Substitutions in a nanobody modeled against an AbiTii domain-containing protein

The target is a bacterial AbiTii domain-containing protein: MNNNRQNERLLVASEARASRLSPEALRFLATSEYLGKQLLPEPDLEWSPVIIGLCKAAEVEIVNRLIRPLAQQTVSLDLKDDREDKDIGRVTTFCANPDSKPPELGAVAHFLRTVTHSKNRRSTSKLMLTFLDLASNWTGSQWILDPQGLQQVAAKLSTEFRNKAAHIDEMSKEDYRRCKELVIGSEGILWKLDISVEGLK

The starting nanobody, numbered sequentially along its chain: QVQLQESGGGLVQAGGSLRLSCAASGTTSNIDEMGWYRQAPGKEREFVATITREGSTDYADSVKGRFTISRDNAKNTVYLQMNSLKPEDTAVYYCAVDRGILSGPDYWGQGTQVTVSS

Backbone model:
């Protein structure tokens, strides 16, 4: 808990961390910070706009660090493998045409879940087999492929925050605090992605 | 870098009072909000109270009317006055500071034990 932040050598340097994020993610975080600062004295107001920005920053970084490298490795492959699963289809479409709309958190979470839980589907999917090979070369491959690692955090961000914030459900300042911890906390997804997607070579 | 030092915990009988303090040192000019969280054994950490630099406060429903948060900006210190304590207030109380989204993660203190006997 607090000892982990004090005793570990995992120092989250604020400005060094910001310089490693994409411009798009930084714009979402900066917009969320601006709105959040206006809302800080108003805990009883509605907080979903800040939460949406946090979730979008995570989406951008997941796509940039996991899905774009996958697209580069699959550019020469004929990816026509899943018309019945729209979330896998969105990842496949993006990998076949990286200028198209990137997949959202939910689609990526579903893709990760399918890769890790469905032997039959991954064994017949060039996309999923390529992802496993790519991820095996990352220092954080265990966290990325663990059902209790990246998959769980992405699914939680999608279902508990992103989707709720996009619907009529109101979100509180405490929801914002929990989302902020998941996205940019010391064990947050942005930090974990940065240290996990490093080549062994 | 921010260092947090909590104090003021201890054992008190139900109905009693305690005052917790948390002093922040280091790079304190960019602290937007300071506050208190608590964690009872076997439970998840729970929000208790926060105060902004400008003095706006927020409280968990379970403590409204009994707890008062205050802040001394000159000393970078936040206080939690806890009155009418109940056994269910027993927990480790953690000080936390929020430096905003772009300033990195929040900082947390080491915690101070509060025990309310019946």
């Amino acid at each position: 808990m607090n000892n982990n932040r004090q005793n570990e050598r995992l120092l989250v340097a604020s400005e060094a961390r910001a310089s490693r994020l994409s411009p798009e993610a930084l714009r979402f975080l900066a917009t969320s910070e601006y709105l959040g600062k206006q809302l800080l004295p108003e805990p009883d107001l509605e907080w979903s706009p800040v939460i949406i920005g946090l979730c979008k920053a995570a989406e951008v970084e997941i796509v940039n660090r996991l899905i774009r490298p996958l697209a580069q490795q699959t550019v020469s492959l004929d990816l026509k493998d899943d018309r019945e699963d729209k979330d896998i289809g969105r990842v496949t479409t993006f990998c076949a045409n990286p200028d198209s709309k990137p997949p959202e958190l939910g689609a990526v979470a579903h893709f990760l879940r399918t890769v890790t839980h469905s032997k039959n589907r991954r064994s017949t999917s060039k996309l999923m087999l390529t992802f496993l090979d790519l991820a095996s070369n990352w220092t954080g491959s265990q966290w990325i492929l663990d059902p209790q690692g990246l998959q769980q955090v992405a699914a939680k961000l999608s279902t508990e925050f992103r989707n709720k914030a996009a619907h009529i459900d109101e979100m509180s300042k405490e929801d914002y605090r929990r989302c902020k911890e998941l996205v940019i906390g010391s064990e947050g997804i942005l930090w974990k992605l940065d240290i996990s997607v490093e080549g062994l070579k | 870098q921010v260092q947090l030092q909590e104090s003021g915990g201890g054992l008190v009988q139900a109905g009693g009072s305690l005052r917790l303090s948390c002093a922040a040192s280091g790079t304190t000019s960019n602290i937007d909000e300071m506050g208190w969280y608590r964690q009872a054994p076997g439970k998840e950490r729970e929000f208790v109270a926060t105060i902004t630099r400008e003095g706006s406060t927020d409280y968990a429903d379970s403590v409204k009317g009994r707890f008062t948060i205050s802040r001394d900006n000159a000393k970078n210190t936040v206080y939690l006055q806890m009155n009418s304590l109940k056994p269910e207030d027993t927990a480790v109380y953690y000080c936390a500071v929020d430096r905003g989204i772009l300033s990195g993660p929040d900082y947390w203190g080491q915690g101070t034990q509060v025990t309310v006997s019946s």

All structures and outcomes here are computational predictions, untested by experiment.

Applied to the starting design, Ile101→Asp is predicted to strongly disfavor binding. Ile101, in the binder's CDR3, nestles among the target's Leu29, Ser32, Glu33, Leu54, Lys180 and Ile184. With aspartate, no reliable pose emerges, probably because a charge suits this largely hydrophobic patch poorly.

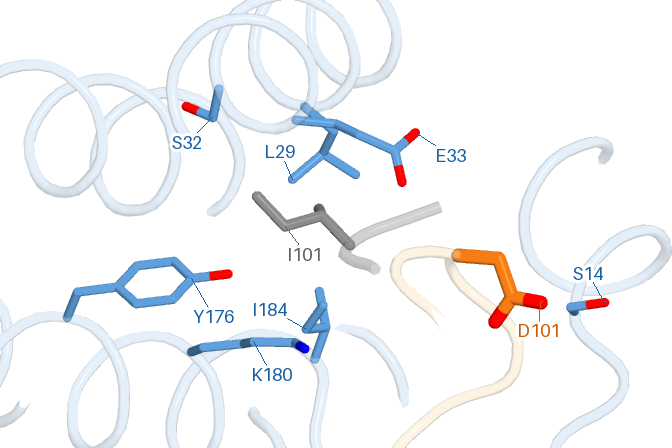
Ile101→Asp overlaid on the earlier pose near target Leu29, Glu33 and Ile184, with the old side chain gray, the new one orange and target residues blue. In every panel, a dashed line is a polar contact in that particular model; the text counts only contacts that most of the models share.

Modeling suggests that, upon Asp106→Glu, the binder loses much of its affinity. This CDR3 aspartate forms a salt bridge with target Lys180 while lying close to the like-charged Glu181. Glutamate keeps the charge, yet the binder's placement becomes uncertain, so side-chain length seems to matter.

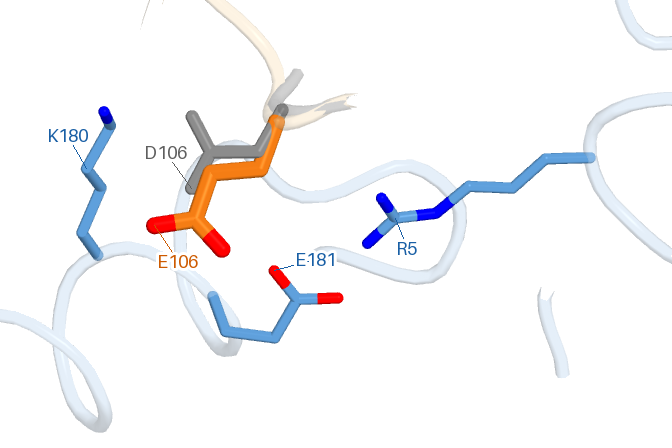
Asp106→Glu overlaid on the earlier pose near target Lys180 and Glu181.

Computed for Arg99→Gly + Pro105→Tyr: essentially unaltered binding. In CDR3, Arg99 has no steady contact, and glycine only grazes target Glu33. Position 105 trades target Gly185 and Ser186 for Leu10 as the pose shifts. Binder Ser103 gains hydrogen bonds to target Glu33 while Ile101 and Leu102 lose some packing, so the changes may cancel. The starting design remains the running best.

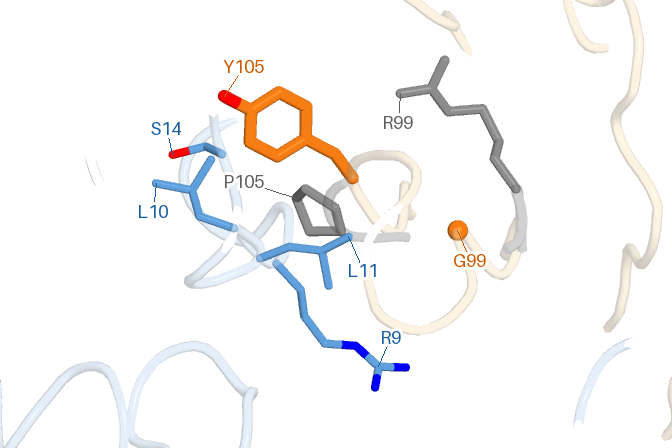
Arg99→Gly + Pro105→Tyr near target Leu10 and Ser14, with the old binder overlaid on the new pose.

Applied to the running best, Asp98→Glu + Gly100→Tyr is predicted to weigh heavily against binding. In CDR3, Asp98 pairs with target Lys180, and Gly100 lightly touches that lysine and target Glu33. The variant has no dependable pose. A displaced charge or a bulky ring could each be responsible.

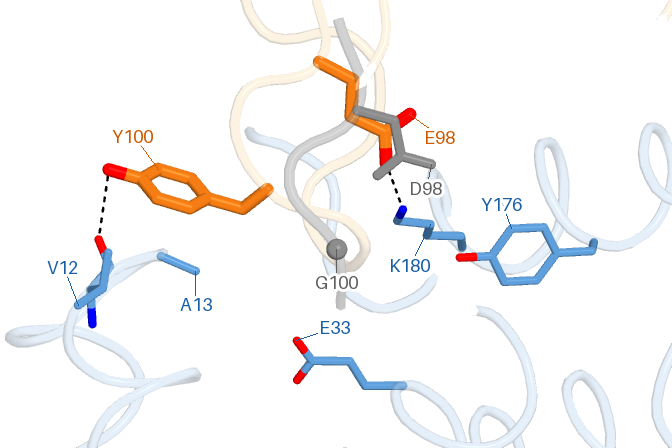
Asp98→Glu + Gly100→Tyr near target Glu33, Tyr176 and Lys180.

Modeling suggests that, upon Thr50→Gly, the binder gains affinity, making this variant the running best. Thr50, in CDR2, hydrogen-bonds to target Arg177, whereas glycine makes no steady contact. The pose shifts: framework Tyr37 also loses its hydrogen bond to Arg177, and framework Arg45 gains a salt bridge with target Glu181. Removing the side chain may let the binder settle more comfortably.

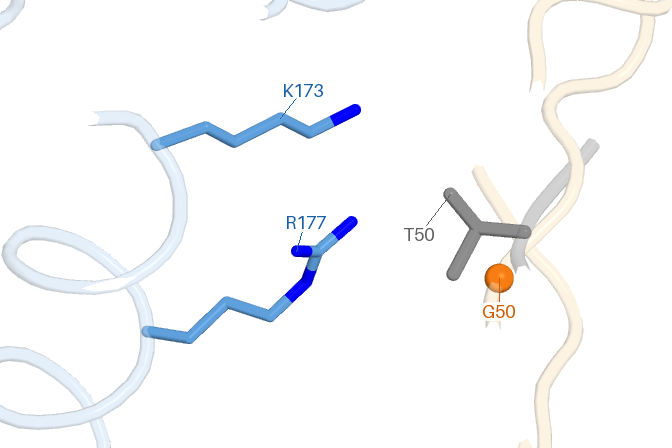
Thr50→Gly near target Lys173 and Arg177.

Computed for Arg99→Asp: much weaker binding, with no trustworthy pose. In the running best, Arg99 only brushes the target's Glu33 and Lys37, too little to explain the loss. Glycine was tolerated here in a paired variant, so the trouble may be the added negative charge beside binder Asp98.

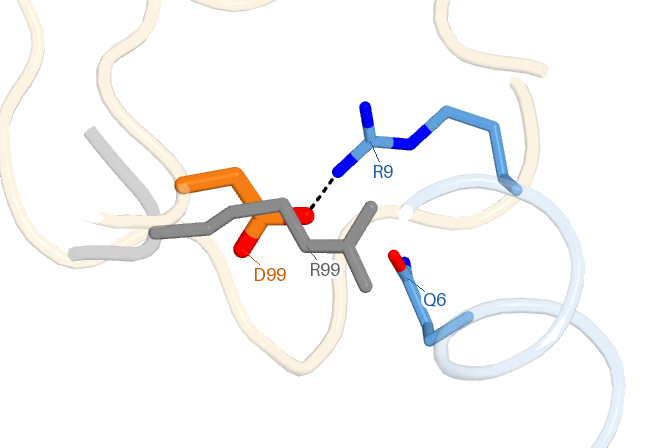
Arg99→Asp near target Gln6 and Arg9.

Applied to the running best, Thr57→Phe + Ser103→Ala is predicted to favor binding, and both are carried forward. Position 57, in CDR2, grazes target Pro43 before and after. In CDR3, Ser103 has no steady contact, while alanine lightly meets target Ser14 and Glu33. These faint contacts do not explain the gain, and neither substitution can be credited alone.

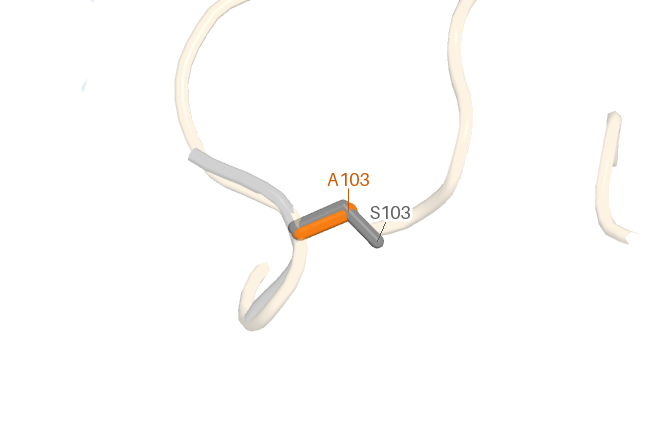
Ser103→Ala, with no target residue close enough to be drawn.

Modeling suggests that, upon Asp98→Leu, the binder's affinity falls sharply. The salt bridge with target Lys180 gives way to packing against Arg177. The pose shifts, and although binder Arg99 gains a backbone hydrogen bond with Lys180, binder residues 107 to 109 lose their hold on target Asn3 and Asn7. Nonpolar contact seems a poor replacement for the charge pair.

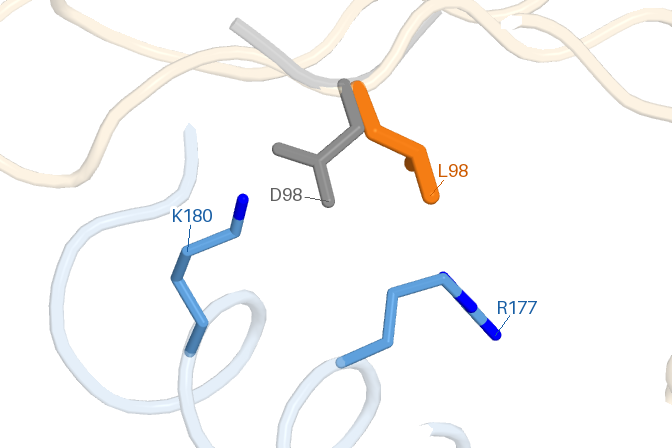
Asp98→Leu near target Arg177 and Lys180, with the old binder overlaid on the new pose.

Computed for Ala103→Val: weaker binding. Valine keeps the light contact with target Ser14 but not with Glu33, and binder Gln110 loses a hydrogen bond to target Asn2. The branched side chain may nudge the loop out of place.

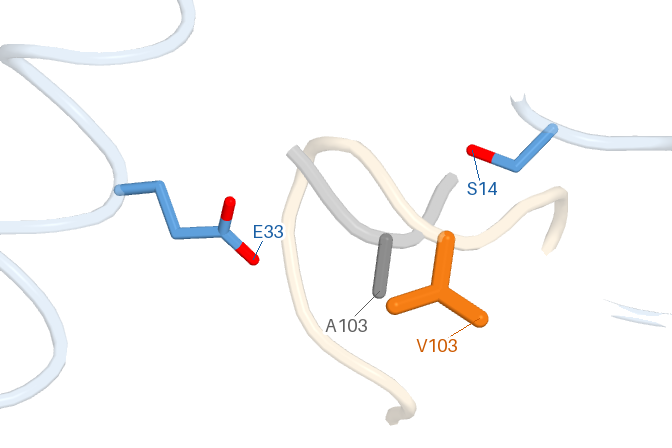
Ala103→Val near target Ser14 and Glu33.

Applied to the running best, Gly100→Gln is expected to strongly disfavor binding. Glycine skims target Glu33 and Lys180, and with glutamine the complex cannot be placed reliably. Together with the earlier tyrosine variant, this suggests that the loop needs glycine's small size or backbone freedom.

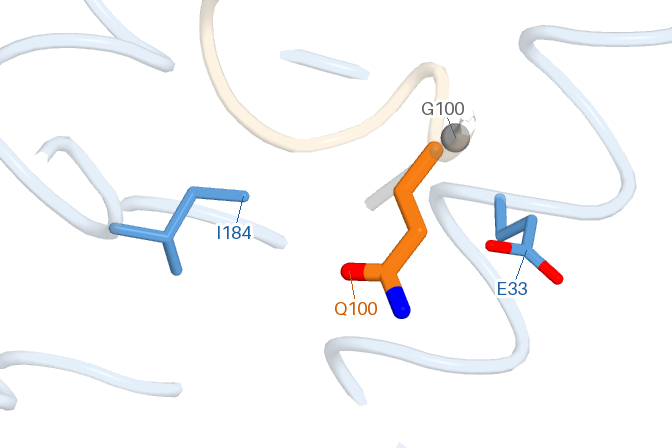
Gly100→Gln overlaid on the earlier pose near target Glu33 and Ile184.

Modeling suggests that, upon Asp32→Glu + Ser56→Arg, the binder loses affinity. In CDR1, glutamate preserves Asp32's salt bridge with target Lys37 and its contact with Leu40, and also lies against the lysine. In CDR2, arginine keeps Ser56's packing and hydrogen bond to the backbone of target Pro41, adding a salt bridge with Glu42. The contacts do not explain the decline, though long, flexible side chains are generally costly to immobilize.

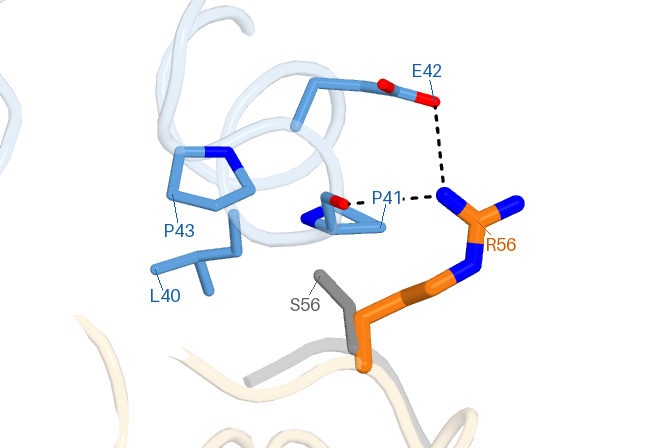
Ser56→Arg near target Pro41, Glu42 and Pro43.

Computed for Pro105→Trp: weaker binding. Proline now rests against target Leu10, Gly185, Ser186 and Trp191, and tryptophan adds Ala13 and Arg17. However, binder Asp58 loses target Pro43, Ile101 loses Lys180, and Gln110 loses Asn2. The larger ring appears to gain local contact at the expense of the wider fit.

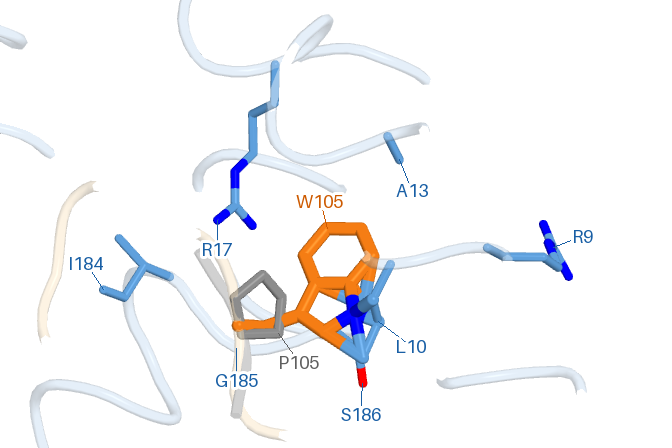
Pro105→Trp near target Leu10, Ala13, Arg17 and Ser186.

Applied to the running best, Asp98→Tyr is predicted to disfavor binding by a wide margin. Like leucine, tyrosine leans on target Arg177 and forfeits the Lys180 salt bridge. Binder residues 107 to 109 again lose their contacts, though Leu102 gains target Leu10. The repetition supports a need for the charge pair.

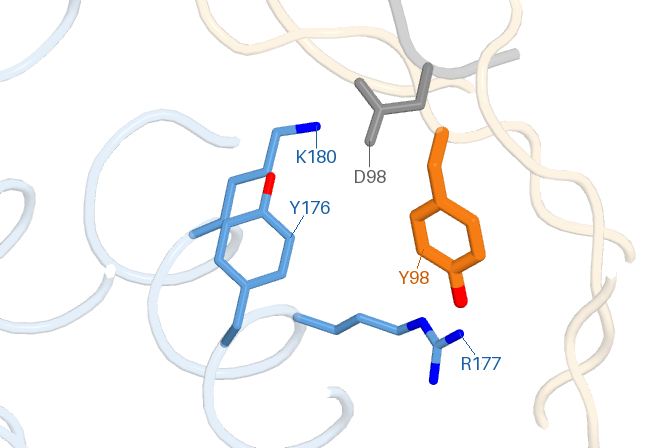
Asp98→Tyr near target Tyr176, Arg177 and Lys180.

Modeling suggests that, upon Ile101→Leu + Leu102→Phe, the binder loses much of its affinity. Ile101 fills its patch, here including target Tyr176, while Leu102 lies against target Leu29, Ala30 and Glu33. Both make backbone hydrogen bonds with that glutamate. The replacements stay hydrophobic but yield no credible pose, which points to shape, at either or both positions.

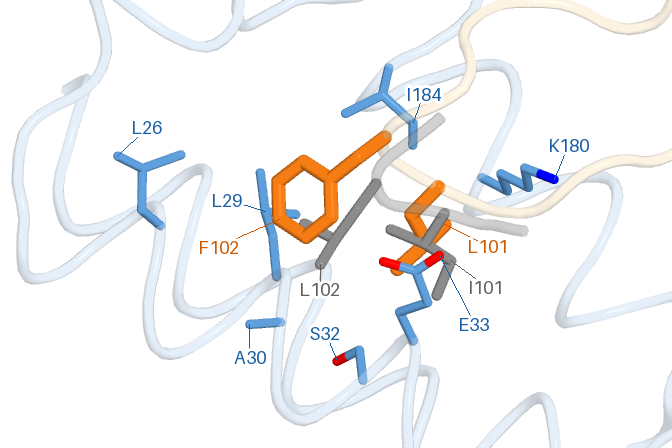
Ile101→Leu + Leu102→Phe near target Leu29, Ala30, Glu33 and Ile184.

Computed for Asp32→Tyr: far weaker binding. Aspartate pairs with target Lys37 and touches Leu40, whereas tyrosine leaves the pose unresolved. A large, rigid ring may not fit beside those residues.

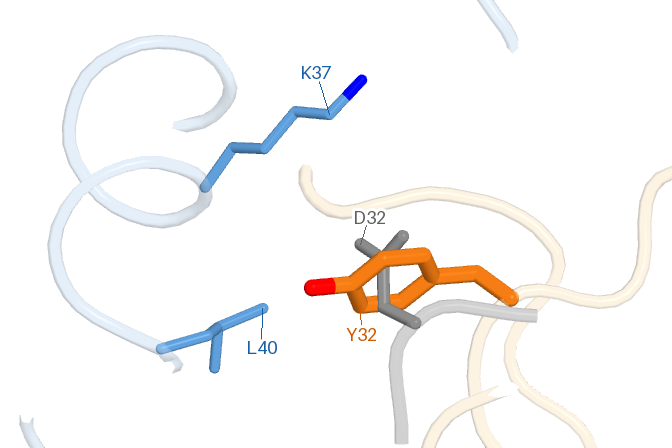
Asp32→Tyr near target Lys37 and Leu40.

Applied to the running best, Leu102→Phe + Pro105→Tyr is predicted to strongly disfavor binding. No convincing pose remains to show what replaces leucine's contacts around target Leu29 or proline's around Gly185. Phe102 appears in both sharply weakened pairs that alter this leucine, and Tyr105 was tolerated in another setting, so suspicion falls on phenylalanine, although it is never tested alone.

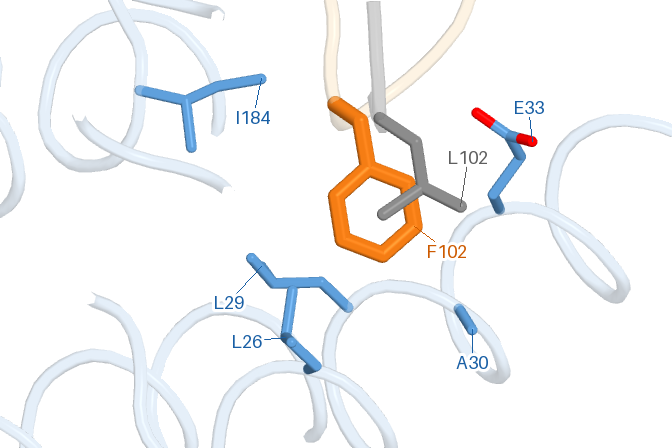
Leu102→Phe overlaid on the earlier pose near target Leu29, Ala30 and Glu33.

Modeling suggests that, upon Asp32→Leu, the binder gains affinity, and the substitution is kept. Leucine gives up the salt bridge but rests against both target Lys37 and Leu40. Lysine's long hydrocarbon stem can serve as a nonpolar partner, so this site may reward compact hydrophobic packing more than charge.

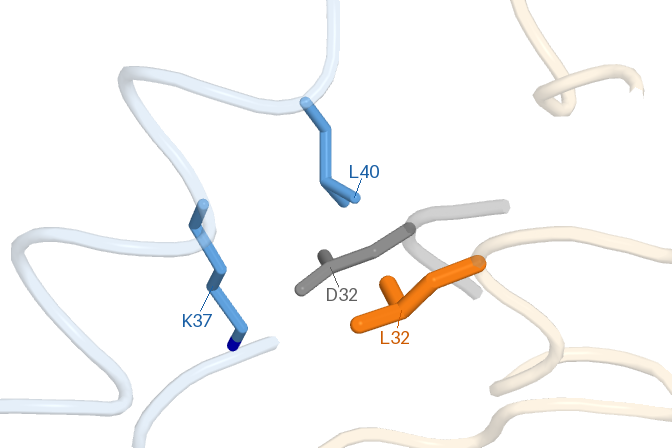
Asp32→Leu near target Lys37 and Leu40.

The overall best design carries Asp32→Leu + Thr50→Gly + Thr57→Phe + Ser103→Ala. It is predicted to bind far better than the start, with a confidently modeled interface.

Its sequence is: QVQLQESGGGLVQAGGSLRLSCAASGTTSNILEMGWYRQAPGKEREFVAGITREGSFDYADSVKGRFTISRDNAKNTVYLQMNSLKPEDTAVYYCAVDRGILAGPDYWGQGTQVTVSS

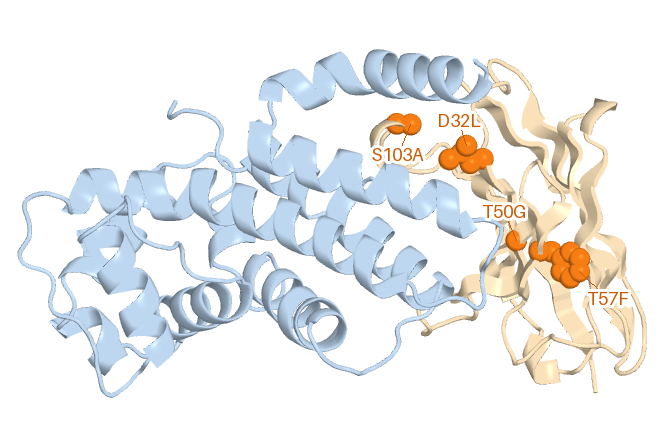
The final complex, with the target pale blue, the binder pale orange and the side chains that differ from the start as orange spheres.

The predictions favor a CDR3 with Ile101 and Leu102 fitted against the target's Leu29, Ala30, Glu33 and Ile184, preceded by glycine at 100. Target Lys180 is best met by short acidic side chains at binder positions 98 and 106. The binder's Glu33 and Asp58 pair with target Arg177, the former also with Lys173, and framework Phe47 lies against Glu174 and Arg177, though none of these binder residues was varied. Binder Ser56 holds target Pro41 and was changed only within a pair.

Elsewhere, the models prefer leucine at binder position 32, glycine at 50, proline over tryptophan at 105, and alanine over valine at 103, with Phe57 supported only alongside Ala103. They argue against aspartate at 99 or 101, a longer acid at 106, an uncharged residue at 98, and added bulk at 100 and probably 102. An aromatic ring at 32 also fares poorly, and extra contacts alone are no assurance of tighter predicted binding.